An antibody Fv modelled against a DUF302 domain-containing protein

The starting design was an antibody Fv set against helices and an adjoining strand of a DUF302 domain-containing protein from Gammaproteobacteria. All structures and binding outcomes described here are computational predictions, and none was measured experimentally.

Target sequence: MKETADRFEEIAKSKGLTLFARIDHQKNASKVDLELRPTEVIIFGNPKVGTPLMQCAQEVAIDLPQKVLVTEDSNKKVWLSYNDPNYLVERHAINGCDEVIKKISGVLSKLSEATVAKTKS

Starting design: VH: EVQLVESGGGLVQPGGSLRLSCAASGFTLTDYNIHWVRQAPGKGLEWIGEINPETKYTNVHEKFKDRFTISVDKAKNSAYLQMNSLRAEDTAVYYCTRLEPWFDDDDALDVWGQGTLVTVSS VL: DIQLTQSPSSLSASVGDRVTITCRASESLILAGEDDLQWYQQKPGKAPKLLIYAADNLESGVPSRFSGSGSGTDFTLTISSLQPEDFATYYCQQDIYGLTFGQGTKLEIK

In silico complex, binder last:
């Protein structure tokens, strides 16, 4: 679990991306004496991409920056998940930002594939 | 105009140290990863390492890890290569270059400095 | 480290010739359907200059006589009609897993 999240962070940084936050939900849950399987959100991005999207639809900022979810299920299997960026188009009724959406989709796909490929070692 | 300018090269004795500078103009350094690449006389290009100036993540090739350190000064819009325990085989032209982030699809070393010569000789 | 092997190491050609240079990677350079291979030109005493990115995309300001092709592990740089200013050394480069350059191909006047 922690290895996959750390690997994602390393790859993102090596490819010119900024990590804004890692939110360890399991750690937060334990602070209030609640149990949660390992669950971590990694928030990342680059202002050069997010700004054009917000110029297209300012309200999309509520869903930015982009993020991935790293979880461990009850079988100890680790998952890397993310929202399909077309979710932003549908939620905010965006028109005219297809190129930015494609770039976001491509980056999420490349980072995810690189992260899980190194896990297979 | 987008530019990278290296400086700080020169003649140094074996075992000596040297600090190279890479000054960026026309763009904000923290938007790109900065790479150092060297080229010995008559030889090919050799990657040394990189820094993500925003996060300060650094990655230096294992060959140089014990002797070379990469750093950044955001206020001066500059990156640095600190070279210690220099050897004759470190004689080369040293370039800095920037890498387009993966968000832009042209993830390449698109801007290079002119290079600065380091000569290590007794 | 991914090794990039260029062929030939040197090449003599005349103005107007069609020239091909190859680059072979020790591992596939495809990630999410895209090849991460760049081509650079370097003239003596000068810094490298980007020609091609993502295997087949021409950098802005680069003459259309340059083209890239290939996928996976085998890539080719082609100059369709060689000009006097094209005599230089050419390098391929990848940055999927670390960053590496090919050993270079020197293109000389015949």
């Amino acid at each position: 679990m922690k290895e996959t999240a750390d690997r994602f962070e390393e790859i993102a940084k090596s490819k010119g991306l900024t990590l804004f936050a890692r939110i360890d939900h399991q750690k937060n849950a334990s602070k209030v004496d609640l149990e949660l399987r390992p669950t971590e959100v990694i928030i990342f991005g680059n202002p050069k991409v997010g700004t054009p999207l917000m110029q297209c639809a300012q309200e999309v900022a509520i869903d930015l920056p982009q993020k991935v979810l790293v979880t461990e299920d009850s079988n100890k299997k680790v998952w890397l998940s993310y929202n399909d960026p077309n979710y932003l188009v549908e939620r905010h009724a965006i028109n005219g930002c297809d190129e930015v959406i494609k770039k976001i989709s491509g980056v999420l796909s490349k980072l995810s594939e690189a992260t899980v490929a190194k896990t297979k070692s | 105009e987008v530019q990278l300018v290296e400086s700080g090269g020169g003649l140094v004795q074996p075992g000596g140290s040297l600090r190279l500078s890479c000054a960026a103009s026309g763009f904000t350094l923290t938007d790109y990863n900065i790479h150092w690449v060297r080229q010995a006389p008559g030889k090919g290009l050799e990657w040394i390492g990189e820094i993500n100036p925003e996060t300060k993540y650094t990655n230096v090739h294992e060959k140089f890890k014990d002797r070379f350190t990469i750093s950044v000064d955001k206020a001066k819009n500059s990156a640095y290569l600190q070279m210690n325990s220099l050897r004759a085989e470190d004689t080369a032209v040293y370039y800095c270059t920037r890498l387009e982030p993966w968000f832009d699809d042209d993830d390449a070393l698109d801007v290079w400095g002119q290079g600065t010569l380091v000569t290590v000789s007794s | 480290d991914i090794q990039l092997t260029q062929s030939p190491s040197s090449l003599s050609a005349s103005v107007g010739d069609r020239v091909t240079i190859t680059c072979r990677a020790s591992e596939s350079l495809i990630l999410a359907g895209e090849d991460d291979l760049q081509w650079y030109q370097q003239k003596p005493g000068k810094a490298p200059k980007l020609l091609i990115y993502a295997a087949d995309n021409l950098e802005s300001g680069v003459p259309s006589r340059f083209s890239g092709s290939g996928s996976g592990t085998d890539f080719t740089l082609t100059i369709s009609s060689l000009q006097p200013e094209d005599f230089a050394t050419y390098y391929c480069q990848q940055d999927i897993y670390g960053l590496t350059f090919g050993q270079g191909t020197k293109l000389e006047i015949k």

Each chain is numbered sequentially, without an antibody numbering scheme. H: and L: mark the binder's heavy and light chains, and unprefixed residues belong to the target.

CDR-H2 lay along the target from E10 to T18, where H:N52, together with H:N33 of CDR-H1, hydrogen-bonded to the backbone. In CDR-H3, H:W102 rested against K15, K110 and L111, and H:F103 against V49 and V107. CDR-L1 covered the helix from S109 to A114, while L:D95 of CDR-L3 paired with K15.

(1) H:F103Y/H:D105E left the modelled interaction about as strong as before. The tyrosine kept V49 and exchanged V107 for L17, N46 and K48, while the glutamate lost a marginal contact with K103. K48 gave up its hydrogen bond to H:Y32 for a salt bridge with H:D31. Gains and losses apparently balanced, and the starting design remained the working design.

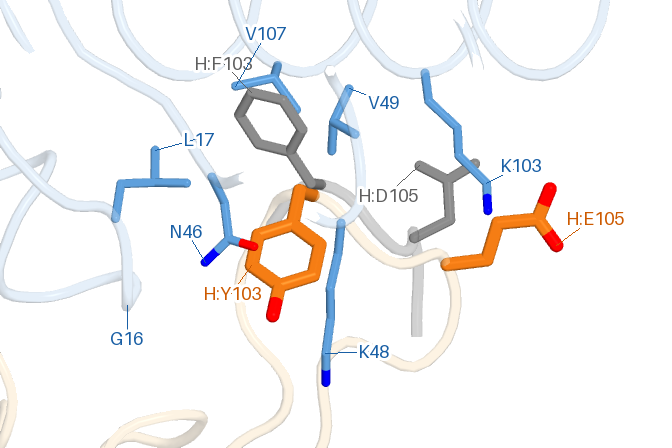
H:F103Y/H:D105E near target N46, K48, V49 and K103, with old side chains gray, new ones orange and target residues blue. Only one of the repeated predictions is pictured each time, with dashes for its possible hydrogen bonds; the text follows the consensus of the predictions, so the two can differ.

(2) With H:W102Q/L:D95T/L:Y97M, the modelled interface deteriorated. The candidate could not be placed reliably, so its contacts are unknown. It had given up the large ring lying against K15, K110 and L111, as well as the carboxylate paired with K15, and either loss could have mattered.

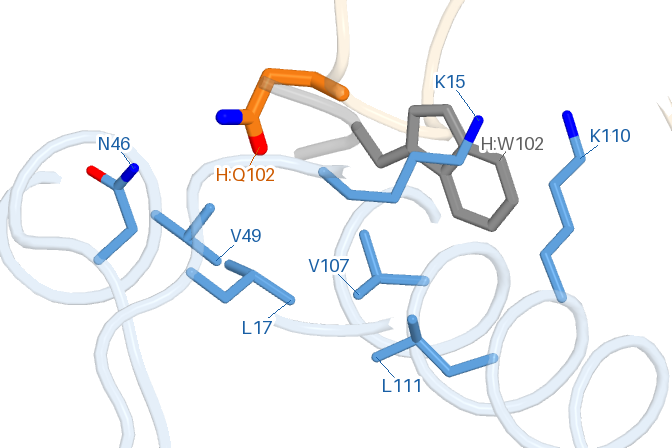
H:W102Q with target K15, K110 and L111.

(3) H:F103M/L:Y97F made no appreciable difference to the modelled interaction and was not retained. Methionine preserved the contacts with V49 and V107 and added L17, suggesting that a flexible nonpolar chain could replace the ring here. L:F97 settled against A117 and K118, where the tyrosine had only grazed A117.

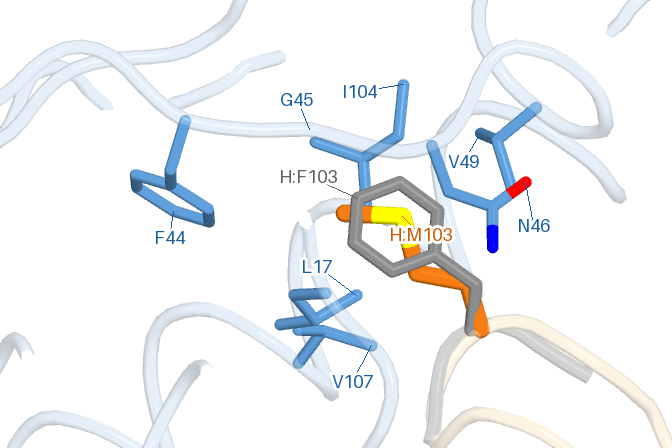
H:F103M with target L17, V49 and V107.

(4) The modelled interaction became stronger with H:T55D/H:Y57W/L:D56S, which became the working design. H:D55 lost the threonine's contact with T18 but formed a salt bridge to K13. H:W57 covered E10, K13 and S14, as tyrosine had, and added a hydrogen bond to E10. Position L:56 stayed clear of the target, so the better polar pairing in CDR-H2 is the likelier explanation.

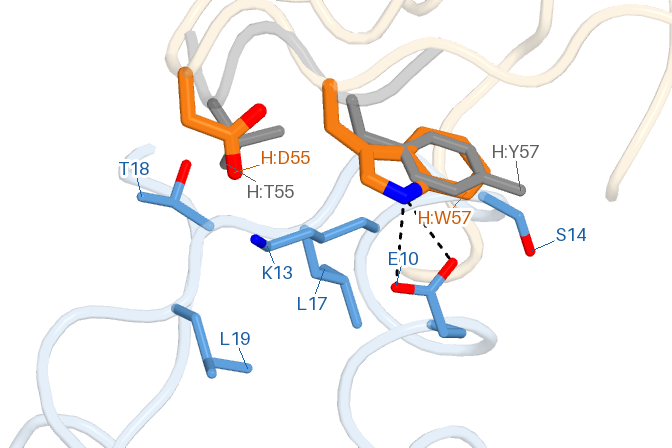
H:Y57W and H:T55D with target E10, K13, S14 and T18.

(5) H:Y32K/H:E50D weakened the modelled interaction. The lysine lost the tyrosine's hydrogen bond to K48, although H:D31 paired with that residue instead, and the shorter acid at H:50 hardly reached S14. New CDR-H3 contacts with I11 and the K103 backbone evidently did not compensate.

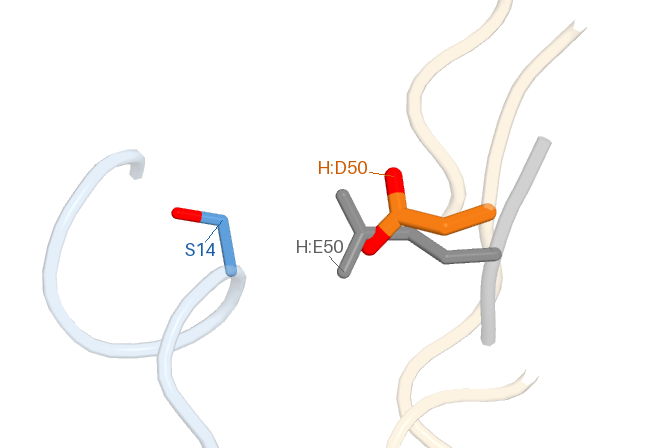
H:E50D beside target S14.

(6) For L:L31F/L:Y97F, the modelled interface deteriorated. L:F31 kept E113 and A114 but lost the leucine's contact with K110, and L:F97 merely brushed A117, whereas tyrosine had leaned on K118. Since L:Y97F had been tolerated in candidate 3, a poorer fit of the rigid ring at L:31 is the more plausible cause.

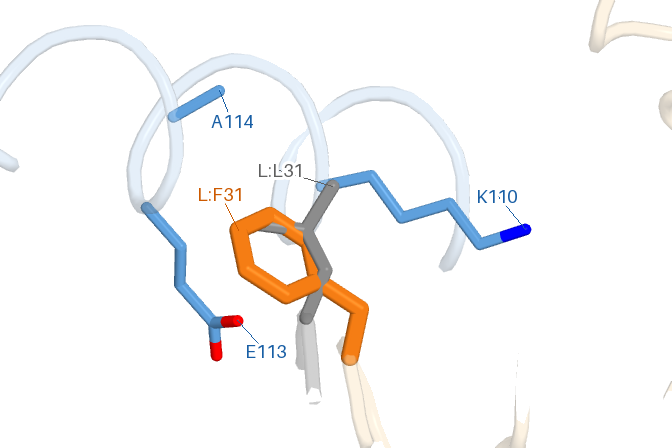
L:L31F with target K110, E113 and A114.

(7) H:D104S/L:A32G left the modelled interaction essentially unchanged and was set aside. Serine gave up a salt bridge that H:D104 made to K48 in the working design, and H:D31 took it over. Glycine lost the alanine's contacts with S109 and K110 but kept the hydrogen bond to E113, which needed only the binder's backbone.

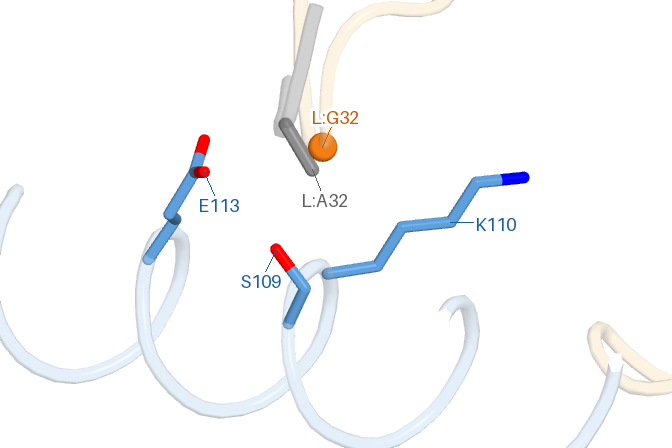
L:A32G with target S109, K110 and E113.

(8) H:E100I/H:F103Y/L:D36I improved the modelled interface and was carried forward. H:Y103 lay against L17, N46, K48 and V49 and hydrogen-bonded to N46, and H:D31 gained a salt bridge with K48. Neither H:100 nor L:36 made lasting contact before or after. Because the same tyrosine had brought no net gain in candidate 1, it cannot take sole credit, and replacing the two acids may have helped the loops settle.

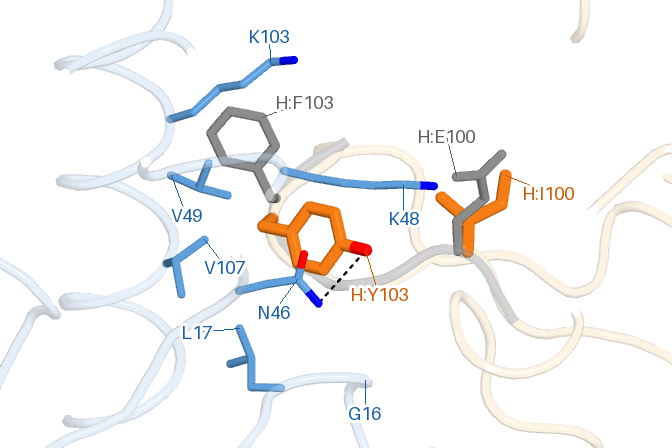
H:F103Y and H:E100I with target L17, N46, K48 and V49.

(9) The modelled interaction was much weaker with H:D31G/H:D55R/L:L31T. The salt bridges to K48 and K13 both disappeared, and the smaller L:T31 no longer reached A114. H:R55 found the backbone of L19 but put a positive charge where an acid had complemented K13. Hydrogen bonds from H:Y32 to K48 and H:W57 to E10 appeared to be poor compensation.

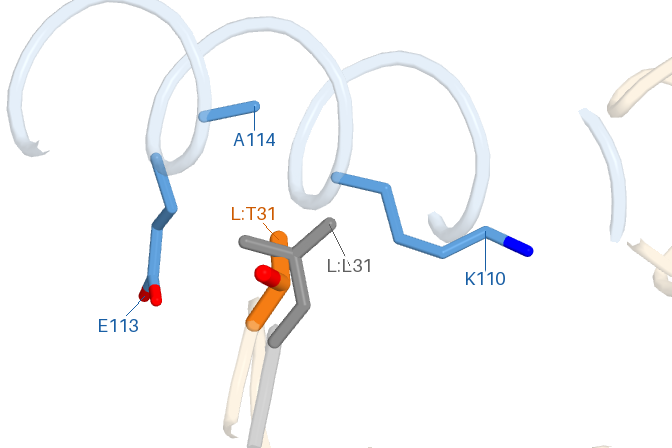
L:L31T with target K110, E113 and A114.

(10) H:P101D/H:W102R caused a large deterioration of the modelled interface. Arginine touched only K15, losing K110, L111 and the tryptophan's main-chain hydrogen bond with K15. The aspartate scarcely met K48, and H:D31 lost its hold on that lysine. A cation is probably ill suited to a site flanked by lysines, though removing the proline may also have loosened the loop.

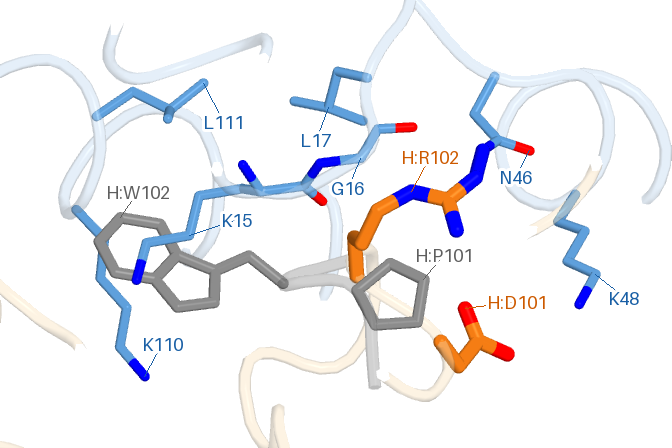
H:W102R and H:P101D with target K15, K48, K110 and L111.

(11) With H:W57F/L:I96L, the modelled interaction grew weaker. Phenylalanine still covered K13 and S14 but lost E10, while L:96 remained at the fringe of K15. The smaller ring, which has no hydrogen-bond donor, was the likelier source of the loss.

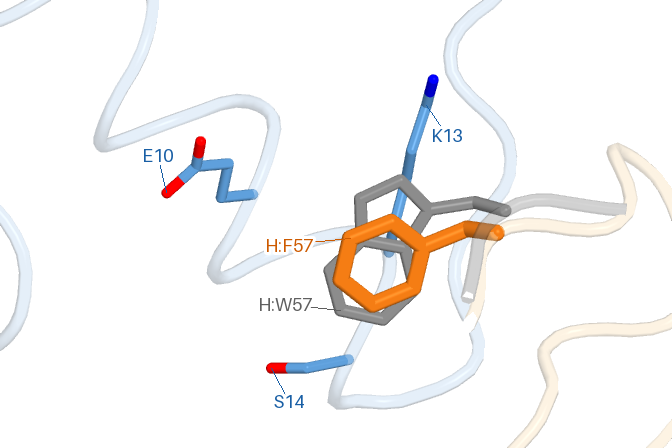
H:W57F with target E10, K13 and S14.

(12) H:D104S/H:A108G strengthened the modelled interaction and became the working design. Neither new residue held the target, and the old aspartate had only skimmed K103. Elsewhere, L:Y97 moved against A114 and hydrogen-bonded to its backbone, while L:D95 lost its salt bridge to K15. Local contacts do not explain the gain, which may reflect a shift in how the loops sat.

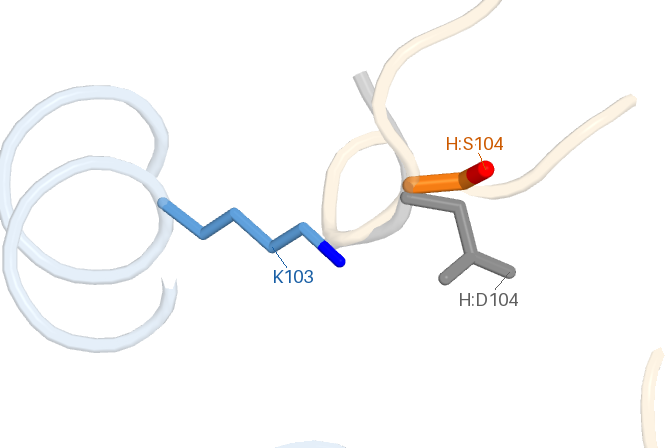
H:D104S near target K103.

(13) The modelled interface deteriorated under H:D55T/H:W57Y/H:D106P, which restored the original CDR-H2 residues. Threonine regained T18 but lost the salt bridge to K13, and tyrosine touched the same residues as tryptophan. This agreed with candidate 4, although the proline, itself away from the target, could have altered CDR-H3.

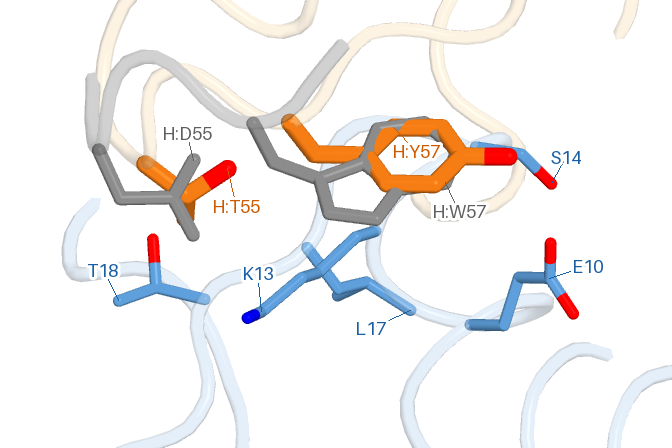
H:W57Y and H:D55T with target E10, K13, S14 and T18.

(14) H:N52I/H:E54Q/L:I96W made the modelled interaction far weaker. Isoleucine rested against K13 and S14 but, lacking an amide, could not reproduce the asparagine's hydrogen bonds to the K13 and L17 backbone. H:E50 lost S14, H:W57 lost K13, and H:Y103 lost its bond to N46. Although H:Q54 bonded to T18 and L:W96 reached A117, the loss of the backbone anchor probably outweighed both.

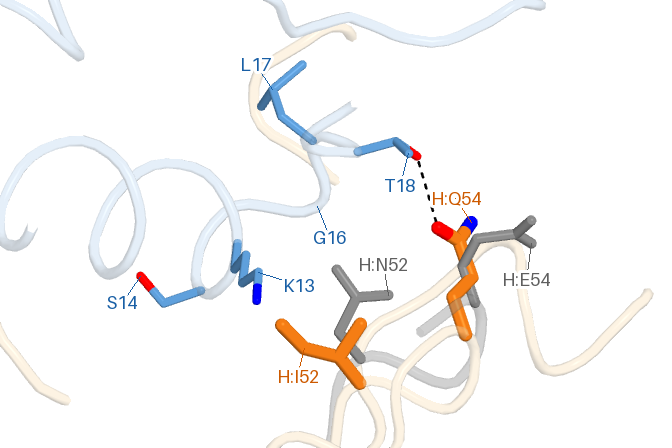
H:N52I and H:E54Q with target K13, S14, L17 and T18.

(15) A sharp deterioration of the modelled interface followed H:N33F/H:P101L/L:E27R. Phenylalanine lay over S14, K15 and G16 in place of the asparagine's hydrogen bonds to the K13 and S14 backbone. H:N52 lost its backbone bonds too, suggesting that the bulky ring displaced its neighbours. H:L101 and L:R27 made only glancing contacts.

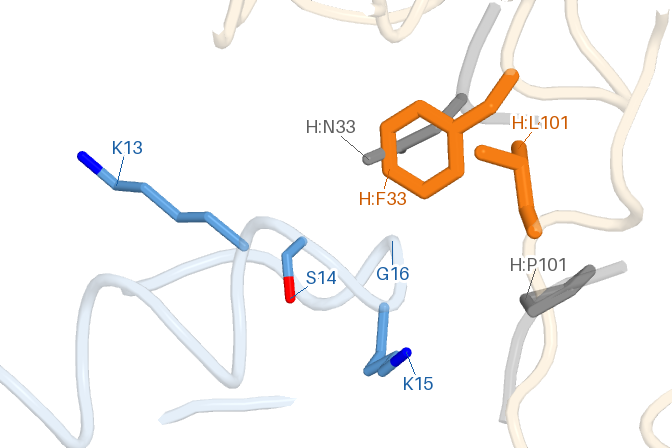
H:N33F and H:P101L with target K13, S14, K15 and G16.

(16) H:W57Q/H:D105Y greatly weakened the modelled interaction. Glutamine bonded to the E10 backbone and touched K13, but no longer covered E10 and S14 as the ring had. H:Y105 traded a salt bridge with K103 for contact with K102 and K103 and hydrogen bonds to the E99 and K103 backbone. The effects of losing the ring and the charge could not be separated.

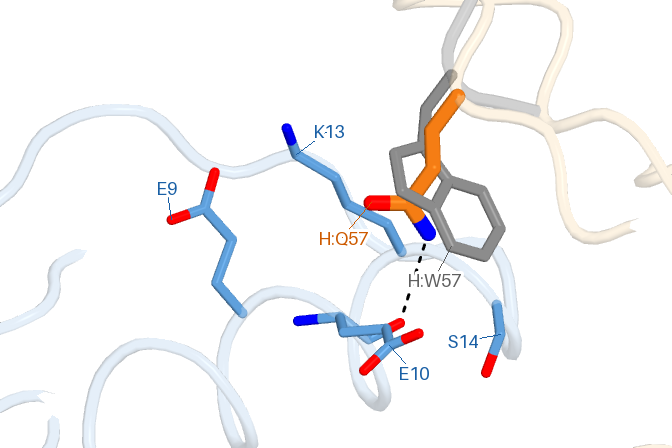
H:W57Q with target E10, K13 and S14.

(17) With H:L99F/H:Y103R, the modelled interface deteriorated. Arginine still lay against N46, K48 and V49, but it lost the hydrogen bond to N46 and brought a like charge close to K48. H:F99 made firmer contact with K15, while L:Y97 lost its bond to A114. Repulsion is a reasonable inference, since uncharged residues had been tolerated at H:103.

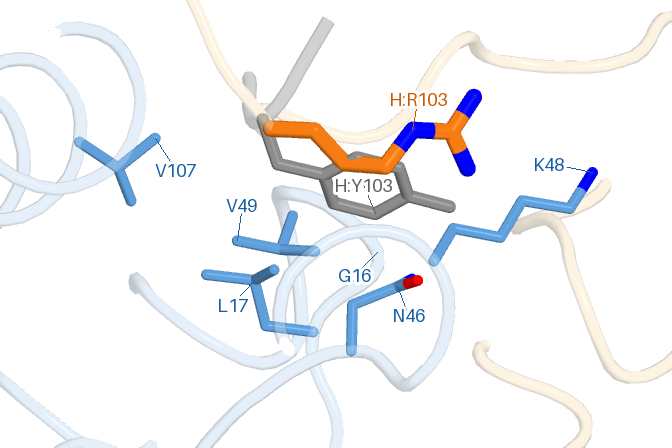
H:Y103R with target N46, K48 and V49.

Candidate 12 was the best overall, with a confidently modelled interface and a predicted interaction far stronger than the starting design's. It carried H:T55D/H:Y57W/H:E100I/H:F103Y/H:D104S/H:A108G/L:D36I/L:D56S.

Final design: VH: EVQLVESGGGLVQPGGSLRLSCAASGFTLTDYNIHWVRQAPGKGLEWIGEINPEDKWTNVHEKFKDRFTISVDKAKNSAYLQMNSLRAEDTAVYYCTRLIPWYSDDDGLDVWGQGTLVTVSS VL: DIQLTQSPSSLSASVGDRVTITCRASESLILAGEDILQWYQQKPGKAPKLLIYAASNLESGVPSRFSGSGSGTDFTLTISSLQPEDFATYYCQQDIYGLTFGQGTKLEIK

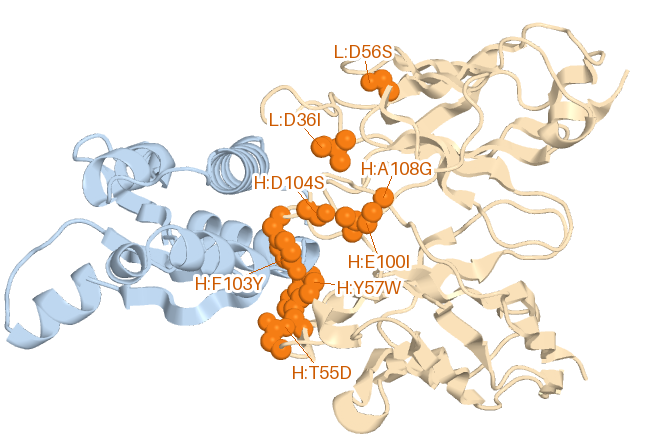
The whole final complex, with the target pale blue, the binder pale orange and side chains that differ from the start as orange spheres.

The predictions favor a binder that grips the target's backbone from K13 to L17 with small amides at H:33 and H:52, and surrounds that grip with large rings. Tryptophan is preferred at H:102, against K15, K110 and L111, and at H:57, across E10, K13 and S14. Position H:103 suits an uncharged side chain beside V49, with tyrosine able to bond to N46. On the light chain, leucine at L:31 fits the helix from K110 to A114, and tyrosine at L:97 can reach the A114 backbone.

The predictions also favor acids that face a lysine: H:D31 for K48, H:D55 for K13, H:D105 for K103 and L:E34 for K110. Several acids with little or no contact were replaceable in the final design. Because substitutions were tested in groups, these assignments remain inferences. The changes to avoid, as modelled, are hydrophobic replacements for the two asparagines, smaller residues in place of the tryptophans, and positive charge at H:55, H:102 or H:103.